User: How does this nanobody sit on its target, a glycolipid transfer protein domain-containing protein from Euechinoidea?

Target: MDVTVVRNNFTAAKSAAGDVDFEPFLKGYDEIARLYDSMGQVFHFASKDMRSRIKTVNNLTKEDGSVYTAVVKALDHEKAQGIKKKTKGGVTAASKILLEMHWDVAFFILIMKRMGEAQDDTKMSQVARKAYDDSLAPHNALPIRTAARLACKTLPIRKDFVEKYLKQNTAEAVALLPATIGALKAIHSIMEAAFIKNDLMKEAEAEAARNKAEDATQPGV

Starting nanobody: EVQLVESGGGVVQPGRSLRLSCAASGFTLSEVFMHWVRQAPGKGLEWIGNIFPLGLIAYNPSLKSLVTISRDDSTNTLYLQMNSLRAEDTAIYYCARGDGFSSYYLGEYFSSWGKGTLVTVSS

This is the structural model for those sequences.
Amino acid sequence: MDVTVVRNNFTAAKSAAGDVDFEPFLKGYDEIARLYDSMGQVFHFASKDMRSRIKTVNNLTKEDGSVYTAVVKALDHEKAQGIKKKTKGGVTAASKILLEMHWDVAFFILIMKRMGEAQDDTKMSQVARKAYDDSLAPHNALPIRTAARLACKTLPIRKDFVEKYLKQNTAEAVALLPATIGALKAIHSIMEAAFIKNDLMKEAEAEAARNKAEDATQPGV
Amino acid sequence: EVQLVESGGGVVQPGRSLRLSCAASGFTLSEVFMHWVRQAPGKGLEWIGNIFPLGLIAYNPSLKSLVTISRDDSTNTLYLQMNSLRAEDTAIYYCARGDGFSSYYLGEYFSSWGKGTLVTVSS
């Protein structure tokens, strides 16, 4: 995974109008998915699922390229049309698929930030588990949470993680992270505001609360 | 056409063991996520565990000591071994196919379901 590709595309994704343009956002999101491609079976299937989301967004653009070009524009359109789960063309609604992508980005921000703050001998298993629990875990069903937590145990120390999975070495990656995280957070903030504006967070927050309560009752969680 | 057929249910005494089977057709089990799920009378769905395409197995932490999942790729069959059965294990048991790694609701997570097999644990 190339940290510069993520930085450059998330920087380009912020439009002059204060929206998030799909084309560069999807390129940056696809590069995030590359991190997971070779990290074992669980992460490999996570990356395939991320690419399925990219395909869904591209299908929305094919269905209506006048509105499905940017995040705020797409969400405002779907709110105005009463679209909730699927478009009239049978494609999964942007309101659903972009929220999932939004949570994937939030997890990536945390894992990269905490990796940059770690030491070379720090176990990435611990870093990834905490980042997962603090971001994605409330939004995933129990099968996914169980698999993700199991997969985190297989991750090496930071030195080996960077060497194996990033294009940059440790010094280069750590130097690039402030600007990269800044660009990611800028996009995340615009998207978060758009979900709140369109009243898209309530069901997800209720589900997150149920998942947190379920974990509190599980042995060894 | 995708089909999933569970079998091996019935009435068993507490403390006994039972093995359930799920015969799959129209797809290869080793290409998808396969799950066991149960529904006790008047209750919601409970996820038991799954097997990944390459054989990684994950269990519901609450059931991990009681169940074993296995897959026979040569017969395209999924198995659930249940041990030390209790009255609360009375449920309809389903095998289910998952096509992705994204789910926000348990029911939406599964693309295909069997009709289920009833297990009744009673003395």

Reply: With each chain numbered sequentially, binder Phe33, Phe52, Pro53 and Phe101 gather around target Val42 and Phe45. Binder Trp47, Leu106 and Tyr109 cover target Pro143, while CDR3 also reaches target Glu203 and Glu207. All structures and effects here are model predictions, untested by experiment.

User: What do A58I and Y104S do?

Reply: This candidate is predicted to bind better and becomes the baseline. In CDR2, Ala58 only grazes target Thr146, whereas isoleucine rests against Thr146, Ala147 and Leu150. In CDR3, Ser104 gives up tyrosine's contacts with target Glu100, Trp103 and His139. The added nonpolar packing may help, but neither edit is isolated.

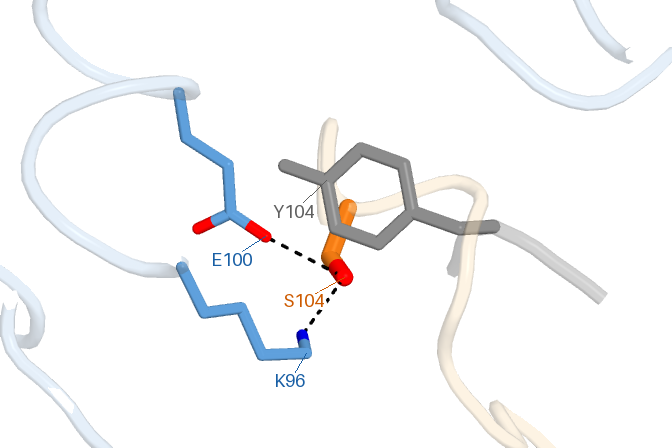
Y104S overlaid on the new pose near target Lys96 and Glu100, with the old side chain gray, the new orange and target residues blue. Each close-up shows one of several predicted models, with close polar atoms joined by dashes; some don't hold up in repeat predictions, and the text doesn't count them.

User: And P53V with L106K?

Reply: Predicted affinity falls sharply, so the baseline stays. Binder Pro53 lies against target Phe45, and Leu106 skims target Glu203 and Glu207. The candidate cannot be placed reliably, so contacts cannot explain the drop.

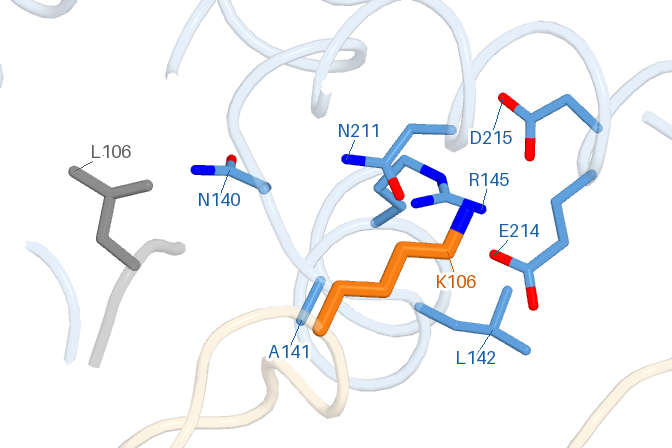
L106K laid onto the earlier pose, near target Ala141, Leu142 and Arg145.

User: What about L54Y and Y105R?

Reply: Predicted binding is about unchanged, and neither is kept. Tyr54 adds packing on target Phe45 but loses the backbone hydrogen bond to Gln41. Arg105 forms a salt bridge with target Glu207, yet brings like charge near target Arg210, tyrosine's hydrogen-bond partner. Gains and losses may cancel.

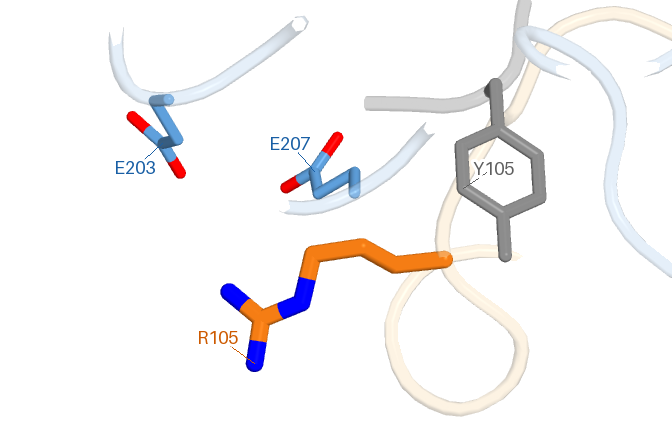
Y105R overlaid on the new pose, with target Glu203 and Glu207.

User: How do I58F and F101Y fare?

Reply: They are computed to be unfavorable and are dropped. Phe58 trades target Thr146 for Val42. Binder Phe101 nestles among target Val42, Phe45, Ala46, Ile144 and Ala147, while tyrosine packs only against Asp49. Its hydroxyl may suit that nonpolar patch poorly.

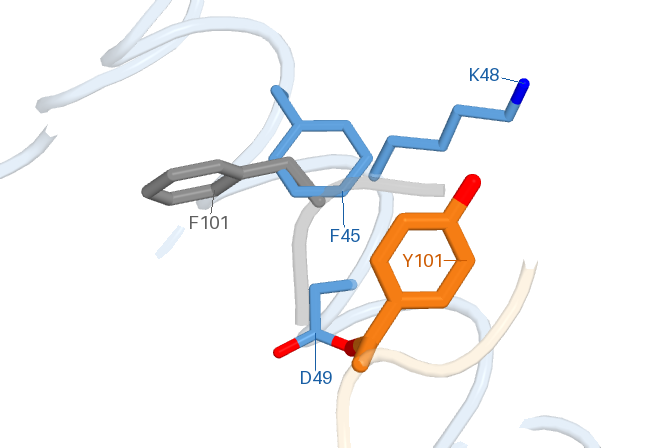
F101Y overlaid on the new pose, with target Phe45, Lys48 and Asp49.

User: What happens with F101S and S102K?

Reply: The predicted effect is negative, and the baseline holds. Ser101 loses the ring's hydrophobic contacts. Lys102 gives up a backbone hydrogen bond to target Asp49 and lies against target Glu100 and Arg53. Lost packing and repulsion from that arginine could both contribute.

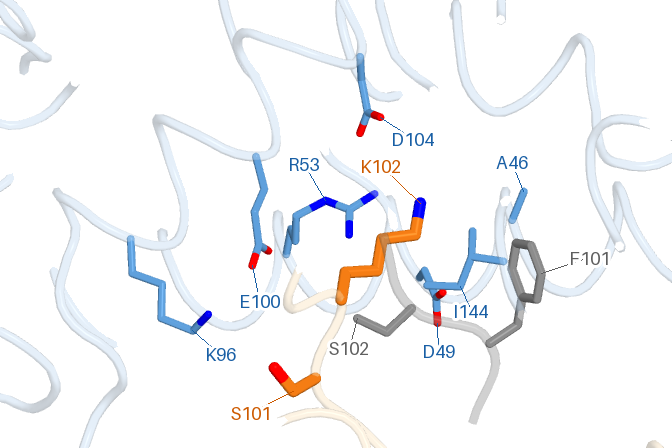
F101S and S102K among target Ala46, Asp49, Arg53 and Glu100.

User: And F52W with Y105R?

Reply: Predicted affinity rises, and both join the baseline. In CDR2, Trp52 keeps phenylalanine's contacts with target Gln41, Val42 and Phe45, and its larger ring reaches Ala147. Arg105 exchanges the hydrogen bond to target Arg210 for salt bridges to Glu203 and Glu207, though Arg210 stays close. Y105R brings no predicted gain alongside L54Y, so the accompanying edit seems to matter.

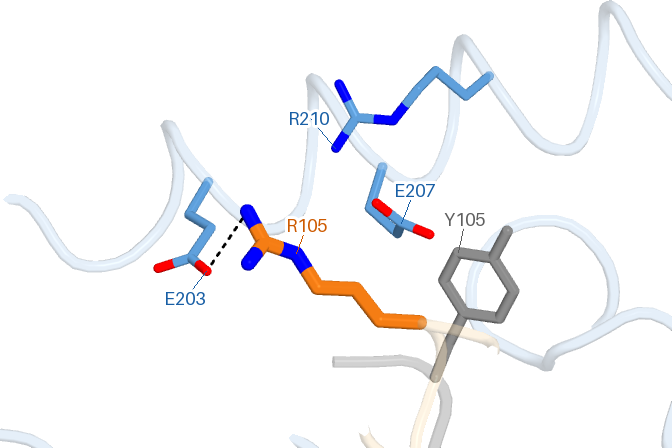
Y105R overlaid on the new pose, with target Glu203, Glu207 and Arg210.

User: What do F33I and L54G change?

Reply: The pair is computed to be favorable and carries forward. In CDR1, Ile33 retains contact with target Phe45, while Gly54 sheds most of leucine's contact with target Gln41. The backbones of binder Phe101 and Ser102 gain hydrogen bonds to target Asp49, so less bulk may let CDR3 settle.

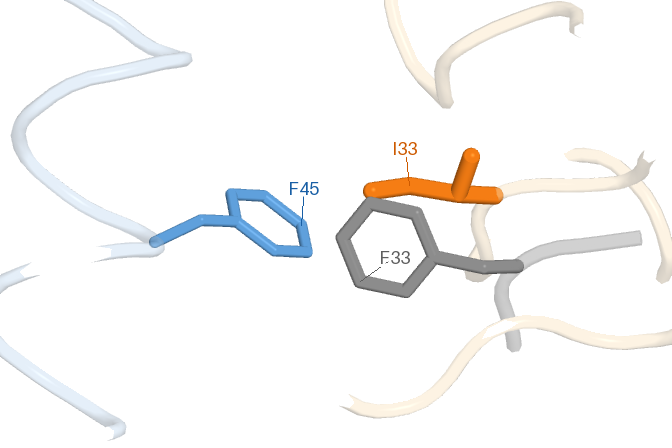
F33I beside target Phe45.

User: How about Y59S and G100Y?

Reply: The predicted effect is neutral, so neither stays. Binder position 59 only brushes target Thr146 either way. Tyr100, like glycine, has only marginal contact around target Asp49, which may explain the indifference.

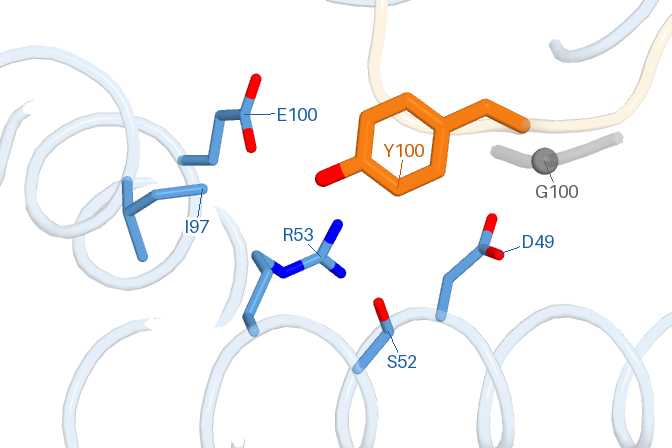
G100Y near target Asp49, Ser52 and Arg53.

User: And W52Q with Y109L?

Reply: Predicted affinity holds roughly level, and the baseline remains. Gln52 loses tryptophan's packing on target Gln41, Val42 and Phe45, and binder Phe101 loses nearby contacts too. Leu109 keeps target Pro143 and Ile144 and adds Ala141, while binder Ser104 gains a backbone hydrogen bond to target His139. Such gains may compensate.

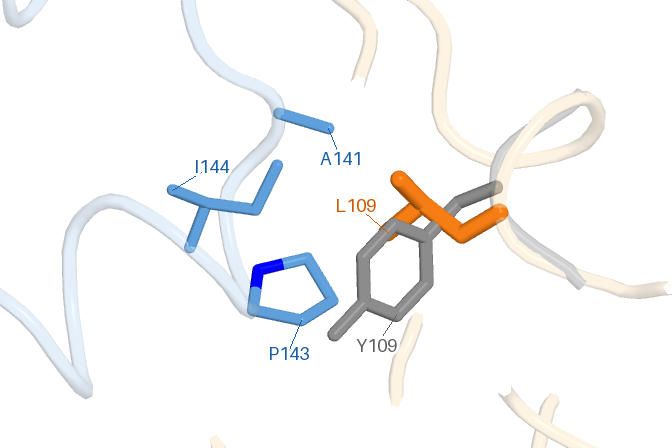
Y109L with target Ala141, Pro143 and Ile144.

User: What about W52H and R105N?

Reply: This candidate is predicted to bind worse and is set aside. His52 keeps only a glancing contact with target Phe45, which binder Ile33 and Pro53 also stop covering. Neutral Asn105 loses the salt bridge to target Glu207. Either loss could matter.

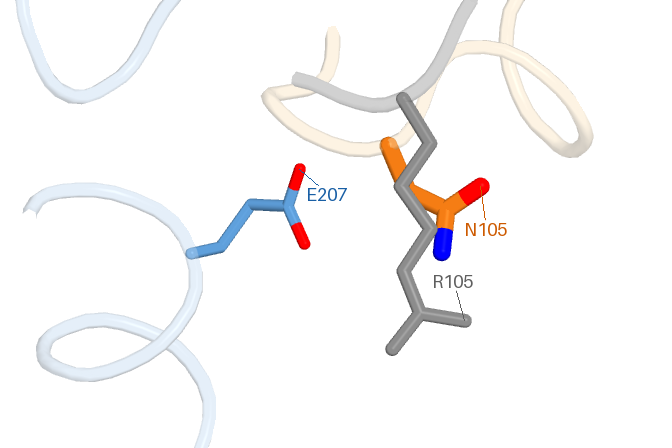
R105N beside target Glu207.

User: How do P53Q and R105Y fare?

Reply: Predicted affinity falls, and neither is kept. Gln53 abandons proline's packing on target Phe45 and merely grazes Gln41. Tyr105 still lies against target Glu207 but cannot form a salt bridge. The cost may come from packing, charge or both.

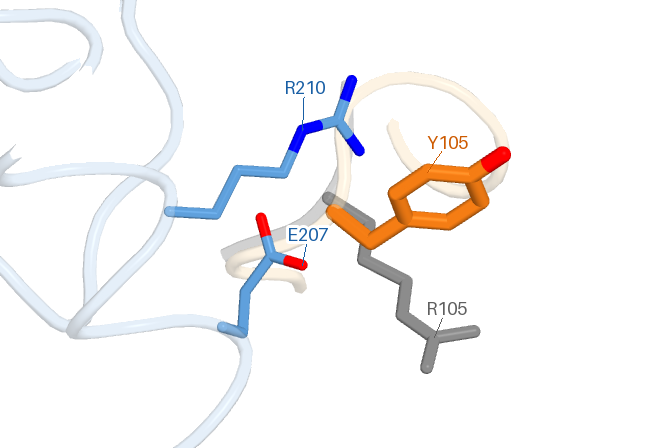
R105Y with target Glu207 and Arg210.

User: What do G100L and Y109I do?

Reply: The predicted effect is positive, making this the baseline. Leu100 has no stable target contact, where glycine has faint ones. Ile109 keeps target Pro143 but loses Ile144, and binder Phe101 loses its hydrogen bond to target Asp49. The contacts do not explain the gain.

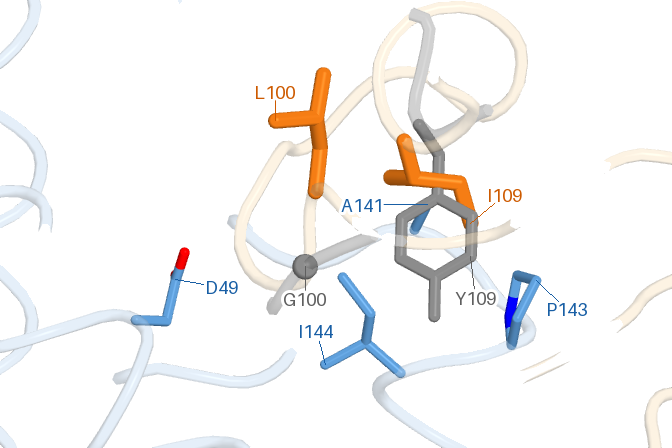
G100L and Y109I near target Asp49, Pro143 and Ile144.

User: And G54T with S104N?

Reply: They are computed to be unfavorable and are discarded. Thr54 packs and hydrogen-bonds with target Gln41, replacing glycine's backbone bond. Asn104 stays against target His139 and Glu207 but loses serine's hydrogen bonds to both, suggesting that the shorter side chain fits this polar site better.

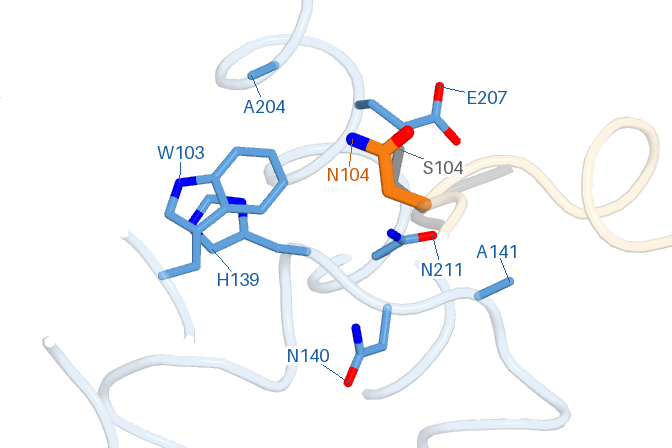
S104N among target His139, Glu207 and Asn211.

User: What about S102G and I109L?

Reply: Predicted binding is much the same, so the baseline stands. Gly102, like serine, only skims the surface around target Asp49 and Arg53. Leu109 extends the packing from target Pro143 to Ala141 and Ile144, without evident benefit.

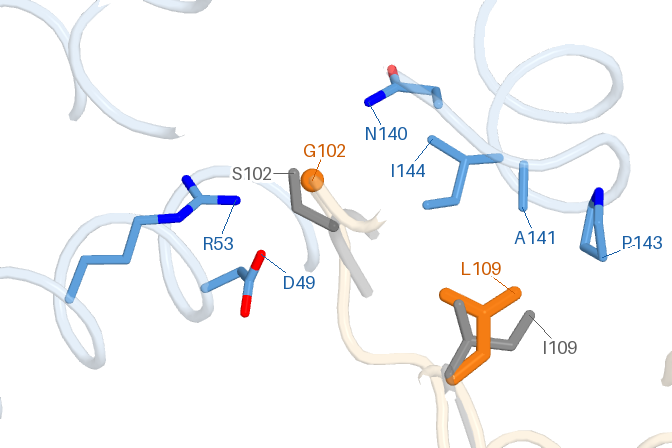
S102G and I109L near target Asp49, Arg53, Pro143 and Ile144.

User: How do I58V and L106D fare?

Reply: This candidate is predicted to bind far worse and is rejected. The shorter Val58 no longer reaches target Leu150. Asp106 swaps packing on target Pro143 for a salt bridge to Lys96, and binder Ser103 loses its backbone bond to target Ala141. The new charge pair apparently cannot offset these losses.

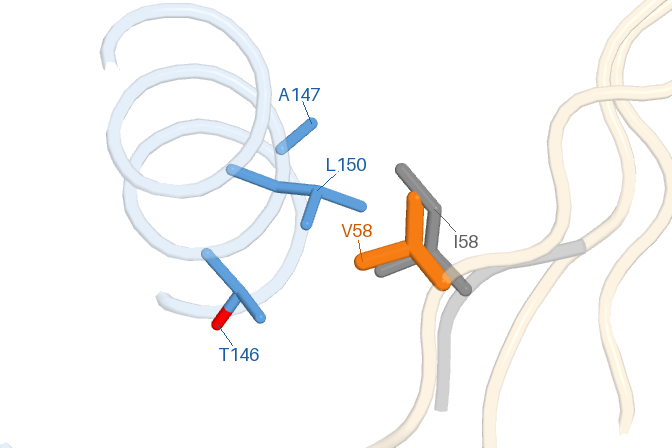
I58V with target Thr146, Ala147 and Leu150.

User: Which design is best overall?

Reply: The baseline carrying F33I, F52W, L54G, A58I, G100L, Y104S, Y105R and Y109I is predicted to bind far better than the start, with a confidently modelled interface.

Final sequence: EVQLVESGGGVVQPGRSLRLSCAASGFTLSEVIMHWVRQAPGKGLEWIGNIWPGGLIIYNPSLKSLVTISRDDSTNTLYLQMNSLRAEDTAIYYCARGDLFSSSRLGEIFSSWGKGTLVTVSS

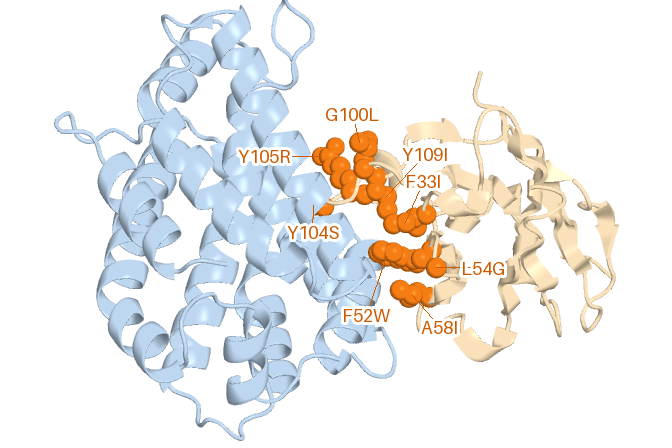
The final complex, with the target pale blue, the binder pale orange and changed side chains as orange spheres.

User: What does this target want from a binder?

Reply: The predictions favor nonpolar packing edged by well-placed polar contacts, though paired edits leave individual contributions uncertain. They favor binder Phe101 against target Phe45, Ala46 and Ile144, with binder Ile33 and Pro53 also covering Phe45. Binder Trp52 fits beside them, although glutamine is tolerated alongside Y109L. Binder Ile58 reaches target Leu150, and binder Trp47, Leu106 and a hydrophobic residue at 109 cover target Pro143.

At the edges, they favor binder Gly54 by target Gln41, a small Ser104 bonding to target His139 and Glu207, and a positive Arg105 facing target Glu203 and Glu207. Binder positions 59 and 100 appear tolerant.

They argue against replacing binder Pro53, putting polar groups at 101 or lysine at 102, charging position 106, or resizing Ile58, since each appears only in candidates predicted to bind worse.